Student: The target is the 12kD storage protein of Colocasia esculenta: NIPFTNNLLFSGQVLYGDGRLTAKNHQLVMQGDCNLVLYGGKYGWQSNTHGNGEHCFLRLNHKGELIIKDDDFKTIWSSSSSSKQGDYVLILRDDGFAVIYGPAIWETSPQ
The starting nanobody is: QVQLQESGGGLVQPGGSLRLSCAASGTTISDNLMGWYRQAPGKERELVASIFSEGRIKYAESVEGRFTISRDNVKNTLYLQMNSLKPEDTAMYYCRDDDYESWGQGTQVTVSS

Computed backbone of the complex, before any changes:
């Protein structure tokens, strides 16, 4: 079964082995071999981390950095995009780019 | 700014127990990937236990079955219950908020007979 919203990863969320974002014919896959791979693009993209860790996961943190860690929490790969504290979102866009947006600059006030 | 303050360390005999606390400010720990790490003299800092925002927990093999990570969302405090302590558990223990890449100053645990 395919979730009805599958192209977004918010700050604090995790993709585990073979978890993926999808948009049209593009997929960004946190593979079980610890490689993060963007499929369906003209040139492709990968983190090039095949075999570099066990039970790896992909997390977007609250400083706008996308990070692959293994199950000992060793950093395997980073987008190196760390910025100011806030809420971010990783979007796999229909044009095949995976892009981090943020931080959030406005929200409704609690009642 | 995120601040983490550990407490609860001390000297204990083998087989004893300690509970470590990590009081957090500037962050809501229930939203974050939180962990306890330790560093023994002459060794690299290593993961002991972690808890994800959705509640999944991971332990290092060396402590599984003896240590329990938990959190109190009202007090915004992370805990590590350490039972059946061994001399090999002697280390400085650190709290980490992985989302903000923040460390506490650490609390010393010493297990000796």
């Amino acid at each position: 079964n395919i979730p009805f919203t599958n192209n977004l990863l918010f700050s604090g969320q995790v993709l585990y082995g073979d978890g993926r974002l999808t948009a049209k014919n593009h997929q960004l896959v946190m593979q079980g071999d610890c490689n993060l791979v963007l499929y369906g693009g003209k040139y492709g993209w990968q983190s090039n981390t095949h075999g570099n860790g066990e039970h790896c996961f992909l997390r977007l943190n609250h400083k706008g950095e996308l990070i692959i860690k293994d199950d000992d929490f060793k950093t395997i790969w980073s987008s190196s995009s760390s910025s100011k504290q806030g809420d971010y979102v990783l979007i796999l866009r229909d044009d095949g780019f995976a892009v981090i947006y943020g931080p959030a600059i406005w929200e409704t006030s609690p009642q | 700014q995120v601040q983490l303050q550990e407490s609860g360390g001390g000297l204990v005999q083998p087989g004893g127990s300690l509970r470590l606390s990590c009081a957090a400010s500037g962050t809501t720990i229930s939203d974050n990937l939180m962990g306890w790490y330790r560093q023994a003299p002459g060794k690299e800092r290593e993961l002991v236990a972690s808890i994800f925002s959705e509640g999944r927990i991971k332990y290092a093999e060396s402590v599984e079955g003896r240590f329990t990570i938990s959190r109190d969302n009202v007090k915004n405090t992370l805990y590590l219950q350490m039972n059946s302590l061994k001399p090999e558990d002697t280390a400085m223990y650190y709290c980490r908020d992985d989302d903000y890449e923040s460390w506490g100053q650490g609390t010393q645990v010493t297990v000796s007979s």
How does it sit, numbering each chain sequentially?

Tutor: Binder L33, L47, S50 and F52 gather around target F73, with L33 and F52 also against target F57. Binder E54 and R56 hydrogen-bond to target Y16, while binder K58, D98 and D99 form salt bridges with target D71, K69 and R59, respectively. All structures and outcomes here are computed, so experiments might disagree.

Student: How does a candidate with N to Y at position 32 and D to H at position 99 compare with this starting reference?

Tutor: Its predicted affinity is lower. Binder D99 pairs with target R59 and hydrogen-bonds to target H62, while binder N32 only grazes them. The candidate has no reliable pose, so blaming the lost charge is an inference.

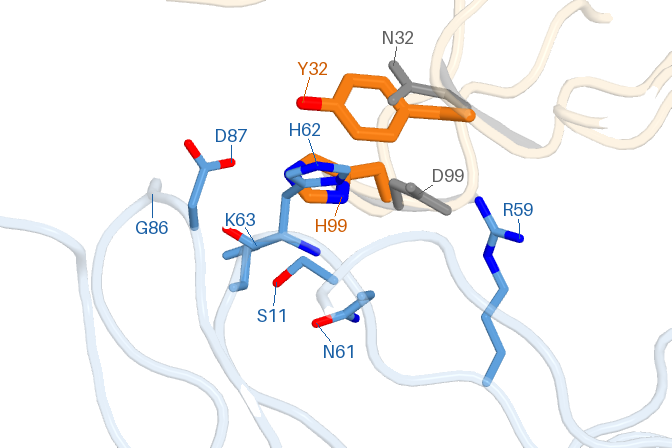
N to Y at position 32 and D to H at position 99 overlaid on the reference pose, with old side chains gray, new ones orange, and target residues including R59 and H62 blue. Only one of the repeated predictions is pictured each time, with dashes for its possible hydrogen bonds; the description keeps to bonds found in a majority of the models.

Student: Is R to S at position 56 with D to E at position 99 predicted to bind better?

Tutor: No, worse. Serine may be too short to replace binder R56 against target Y16, whereas glutamate keeps the charge at 99. With the pose uncertain, the cause stays open.

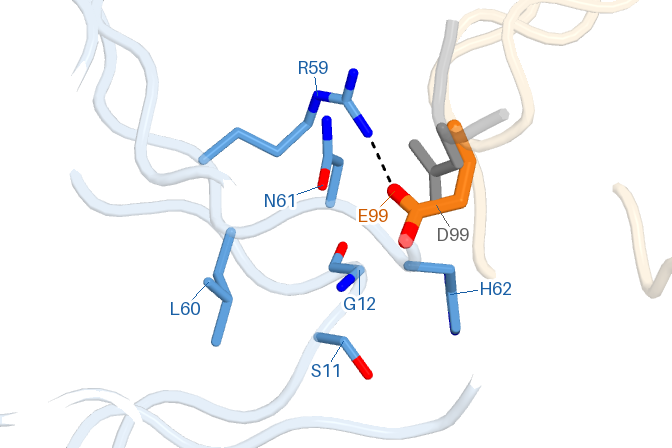
D to E at position 99, near target R59 and H62.

Student: Would G to H at position 26, F to L at position 52 and D to Q at position 99 compromise the hold?

Tutor: The predicted hold stays about the same, so the reference stands. Binder L52 loses target V14, and Q99 leaves target R59 for the G12 backbone. The pose shifts and binder K58 gains a salt bridge to target D72, perhaps compensating.

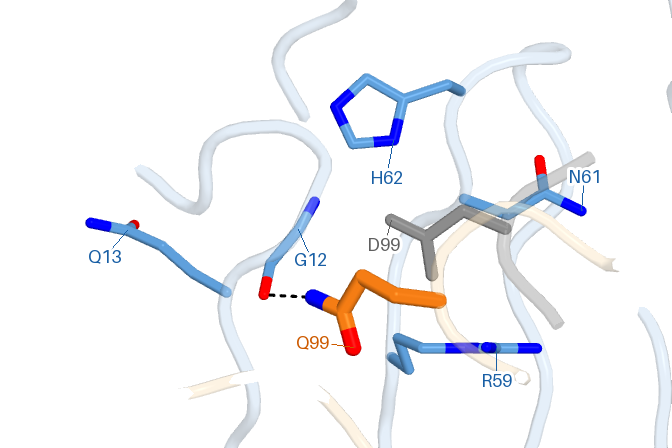
D to Q at position 99, near target G12 and R59.

Student: Are D to G at position 31 and E to W at position 54 likely to hurt?

Tutor: No, they are predicted to help, and both enter the reference. Binder position 54 trades a hydrogen bond for packing across target V14, Y16 and F57, while position 31 stays peripheral. A broad ring plausibly suits this hydrophobic patch, though neither substitution is tested alone.

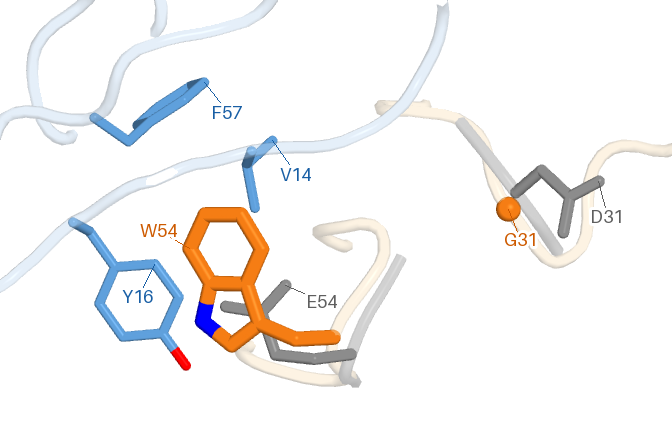
E to W at position 54 and D to G at position 31, with the old binder overlaid on the new pose, near target V14, Y16 and F57.

Student: Does G to L at position 31, N to D at position 32 and D to E at position 99 retain, exceed or fall short of the reference's binding?

Tutor: The candidate is predicted to exceed it and takes its place. Binder E99 keeps the bridge to target R59 and adds a hydrogen bond to target H62, perhaps through its extra reach. Binder L31 and D32 make little contact, but the credit cannot be divided.

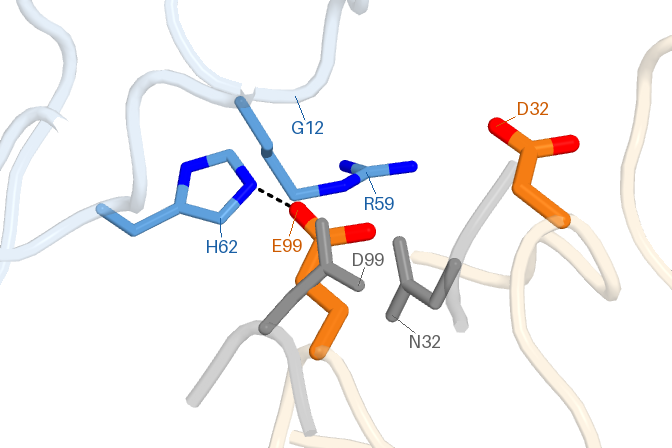
D to E at position 99 and N to D at position 32, near target R59 and H62.

Student: If the reference acquires L to Q at position 33, which way does binding move?

Tutor: Upward, in the prediction, so Q33 stays. It keeps leucine's contacts with target F57 and F73 but drops target R59. A polar amide may suit the border between aromatic and charged surface, though the contacts alone don't explain the gain.

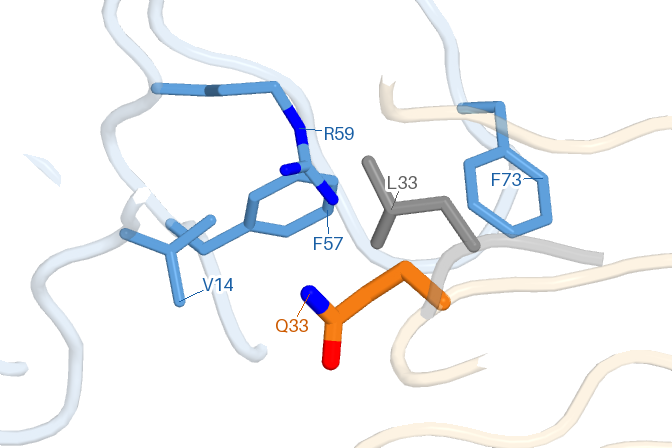
L to Q at position 33, near target F57, R59 and F73.

Student: How does D to S at position 32 with S to R at position 53 compare?

Tutor: Predicted binding falls far short, and the candidate cannot be placed with confidence. Neither original residue touches the target steadily. Removing an acid and adding a base near target R59 may be unfavorable.

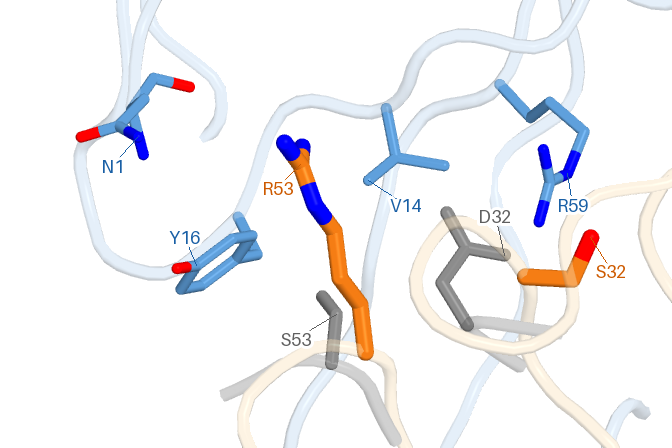
S to R at position 53 and D to S at position 32 overlaid on the reference pose, near target V14 and R59.

Student: Do D to Y at position 32, S to P at position 50 and F to L at position 52 make a better binder?

Tutor: No, it is predicted worse. Binder Y32 gains target G12 and H62, P50 still meets target F73, and L52 loses target D71. Proline might strain the backbone, but the contacts single out no cause.

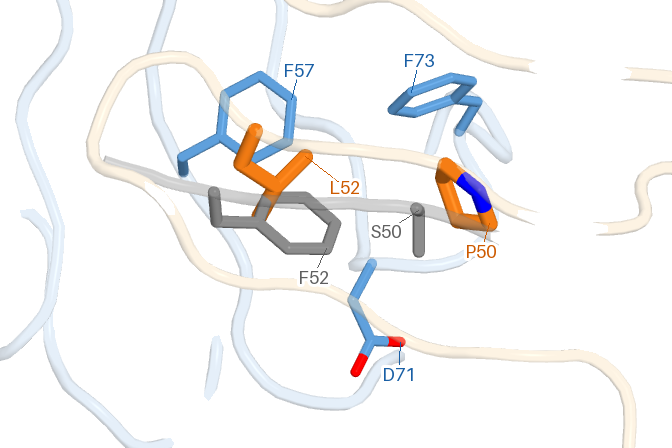
F to L at position 52 and S to P at position 50, near target F57, D71 and F73.

Student: Would Y to P at position 100 compromise the hold?

Tutor: Yes, the modelled hold loosens. Binder Y100 rests against target H62, whereas proline finds no steady partner. Binder L47 also loses target D72 and F73, suggesting an effect beyond the loop in this design.

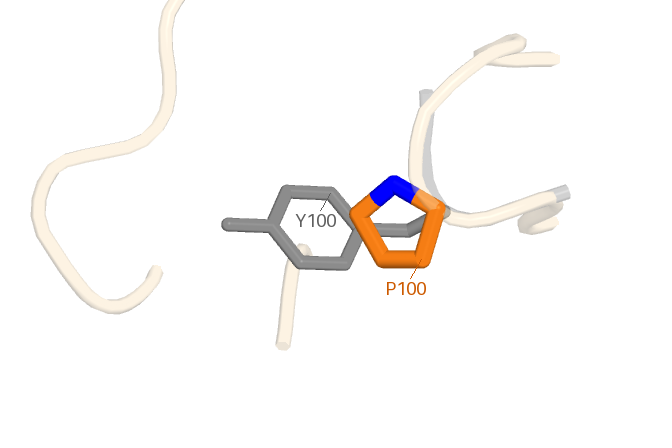
Y to P at position 100, with the old binder overlaid on the new pose.

Student: Are G to Y at position 35, S to K at position 53 and E to N at position 99 likely to hurt?

Tutor: Yes, they are predicted to. Binder Y35 settles against target F73 and K53 reaches target G12 and V14, but N99 gives up the charge and the hydrogen bond to target H62. Added contacts need not mean improvement.

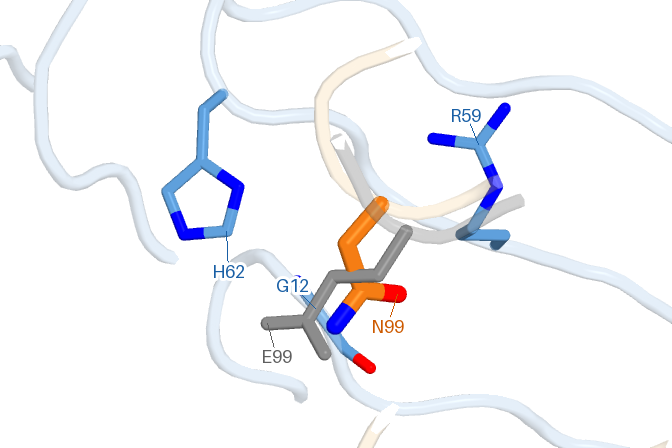
E to N at position 99, near target G12, R59 and H62.

Student: With T to I at position 28, R to M at position 96 and Y to P at position 100, is the reference's binding matched, exceeded or missed?

Tutor: Far exceeded, by prediction, and all three carry forward. Binder R96 sits near the likewise positive target K69; neutral M96 removes that pairing and lies against target F73. Binder I28 and P100 have no steady contacts, but I29 now meets target H62 and Q85. Charge relief is plausible but not isolated, and proline, unfavorable alone, may act differently in this company.

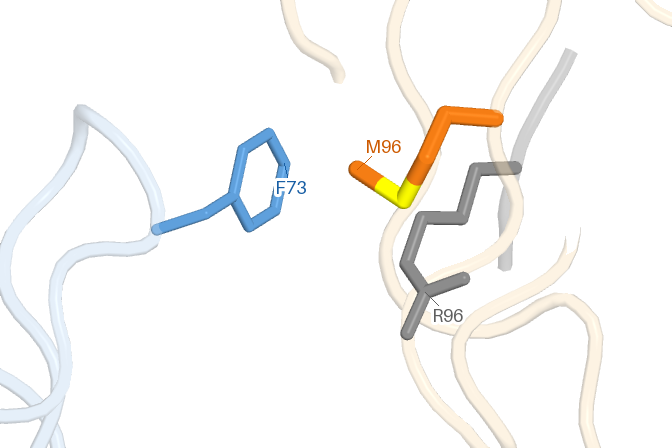
R to M at position 96, near target F73.

Student: Where would D to H at position 32, S to N at position 50 and W to S at position 54 move binding?

Tutor: Sharply downward, as modelled. Binder D32 bridges to target R59 in the current reference, and histidine loses that. Binder S54 keeps target Y16 but abandons V14 and F57. New hydrogen bonds, including binder N50 to the target D71 backbone, apparently cannot compensate.

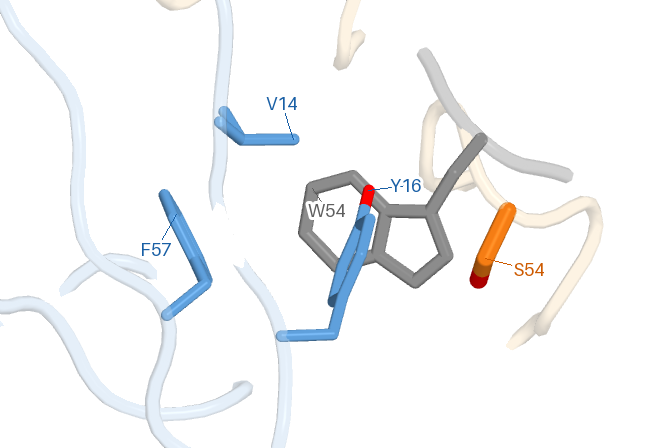
W to S at position 54, near target V14, Y16 and F57.

Student: How do G to S at position 35, S to D at position 50 and R to E at position 56 compare with the reference?

Tutor: Predicted affinity is far lower, with no dependable pose. Binder R56 bonds with target H55 and D71, and S50 touches target F73. Acids at both positions would plausibly repel target D71.

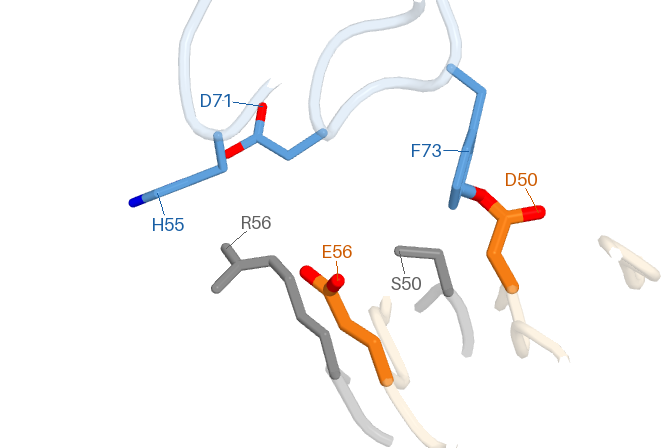
R to E at position 56 and S to D at position 50, near target H55, D71 and F73.

Student: Is W to Y at position 54 predicted to bind better?

Tutor: No, far worse. Tyrosine still covers target V14 and Y16 but misses F57. As a lone substitution, it suggests that an aromatic ring is not enough and that tryptophan's larger span matters.

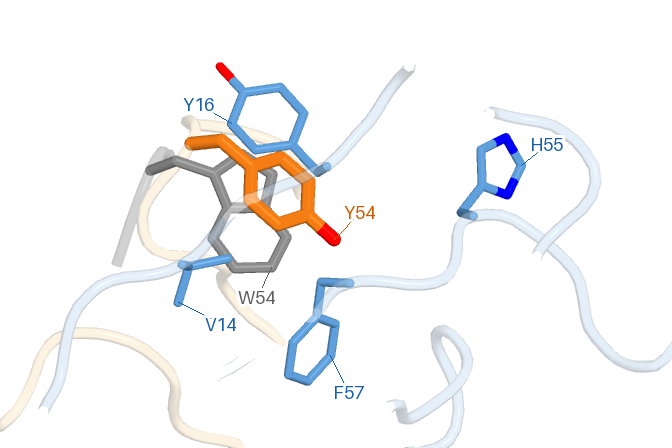
W to Y at position 54, near target V14, Y16 and F57.

Student: Would E to W at position 99 compromise the hold?

Tutor: Yes, severely in the prediction. Tryptophan leans on target R59 and N61 but loses glutamate's salt bridge to R59 and its hydrogen bonds to target H62. Bulk seems a poor replacement for those polar bonds.

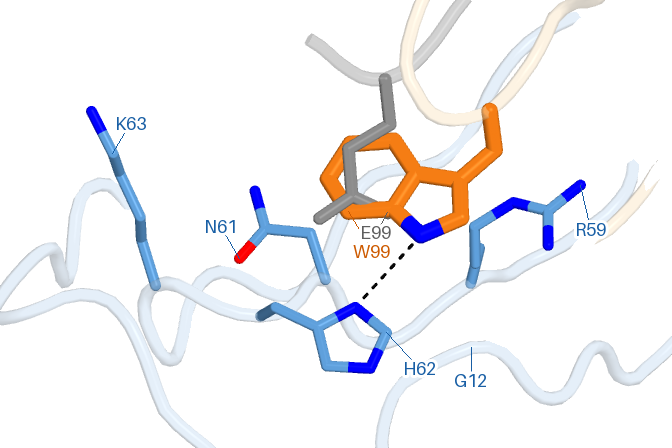
E to W at position 99, near target R59, N61 and H62.

Student: Are S to K at position 30, K to N at position 58 and E to H at position 99 likely to hurt?

Tutor: Yes, predicted binding drops steeply. Binder K58 and E99 both supply salt bridges, and K30 may put positive charge near target R59. Electrostatics is a reasonable guess, though no trustworthy pose emerges.

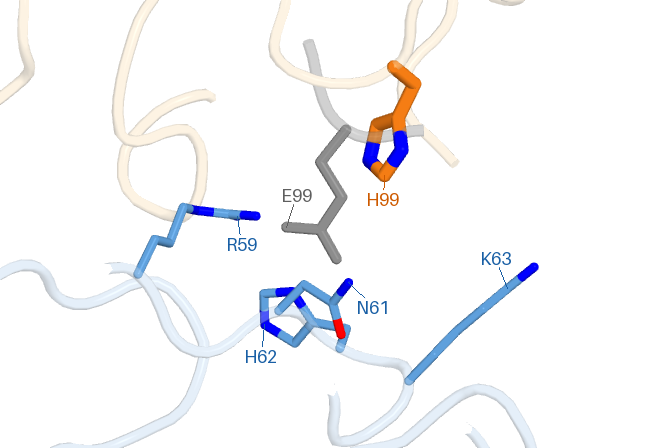
E to H at position 99, near target R59 and H62.

Student: Does S to A at position 30 with K to P at position 58 retain, exceed or fall short of the reference's binding?

Tutor: It is predicted to fall far short. Binder position 30 is marginal either way, but P58 only brushes target D71, where lysine bridges to both D71 and D72. Lost charge and backbone strain could each contribute.

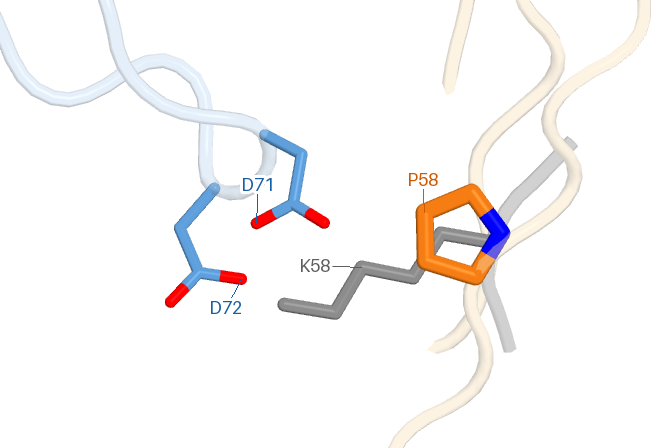
K to P at position 58, near target D71 and D72.

Student: Which way would binding go with S to T at position 53, D to E at position 98 and E to R at position 99?

Tutor: Far downward, as computed. Binder T53 changes little, and E98 bridges to target R59 as well as K69. But binder R99 loses target H62 and puts positive charge beside target R59, which probably outweighs that gain.

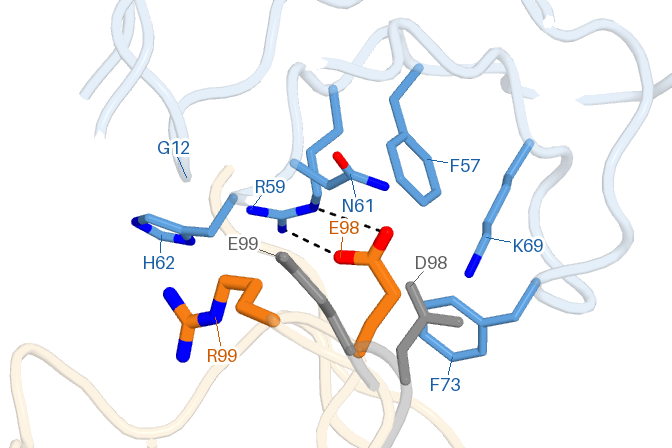
D to E at position 98 and E to R at position 99, near target R59, H62 and K69.

Student: Which design comes out best overall?

Tutor: The one carrying I28, L31, D32, Q33, W54, M96, E99 and P100. It has a confidently modelled interface and is predicted to bind far better than the start.
Its sequence is: QVQLQESGGGLVQPGGSLRLSCAASGTIISLDQMGWYRQAPGKERELVASIFSWGRIKYAESVEGRFTISRDNVKNTLYLQMNSLKPEDTAMYYCMDDEPESWGQGTQVTVSS

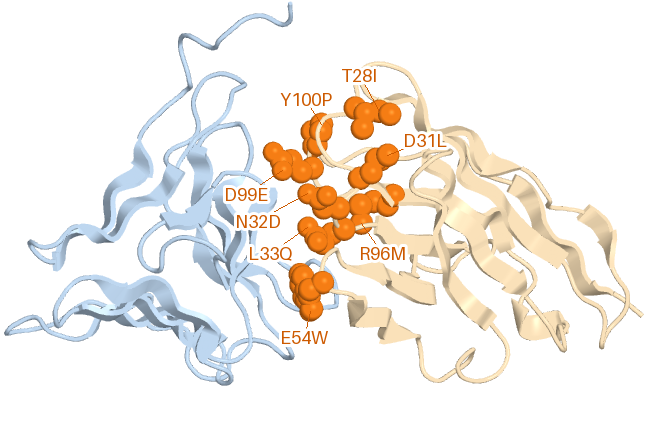
The final complex, with the target pale blue, the binder pale orange and side chains that differ from the start as orange spheres.

Student: What does this target want from a binder?

Tutor: The predictions favor covering its hydrophobic surface: tryptophan at binder position 54 across target V14, Y16 and F57, and binder Q33, L47, S50, F52 and M96 around target F73. Around that, they favor complementary charge: binder E99 at target R59 and H62, binder D32 at target R59, binder D98 at target K69, and binder R56 and K58 facing the target's acidic D71 and D72 loop. Single substitutions support Q33, W54 and E99; the rest is inferred from contacts and combined changes. The predictions discourage smaller side chains at 54, bulky or positive ones at 99, losing the bases at 56 and 58, and placing like charges face to face.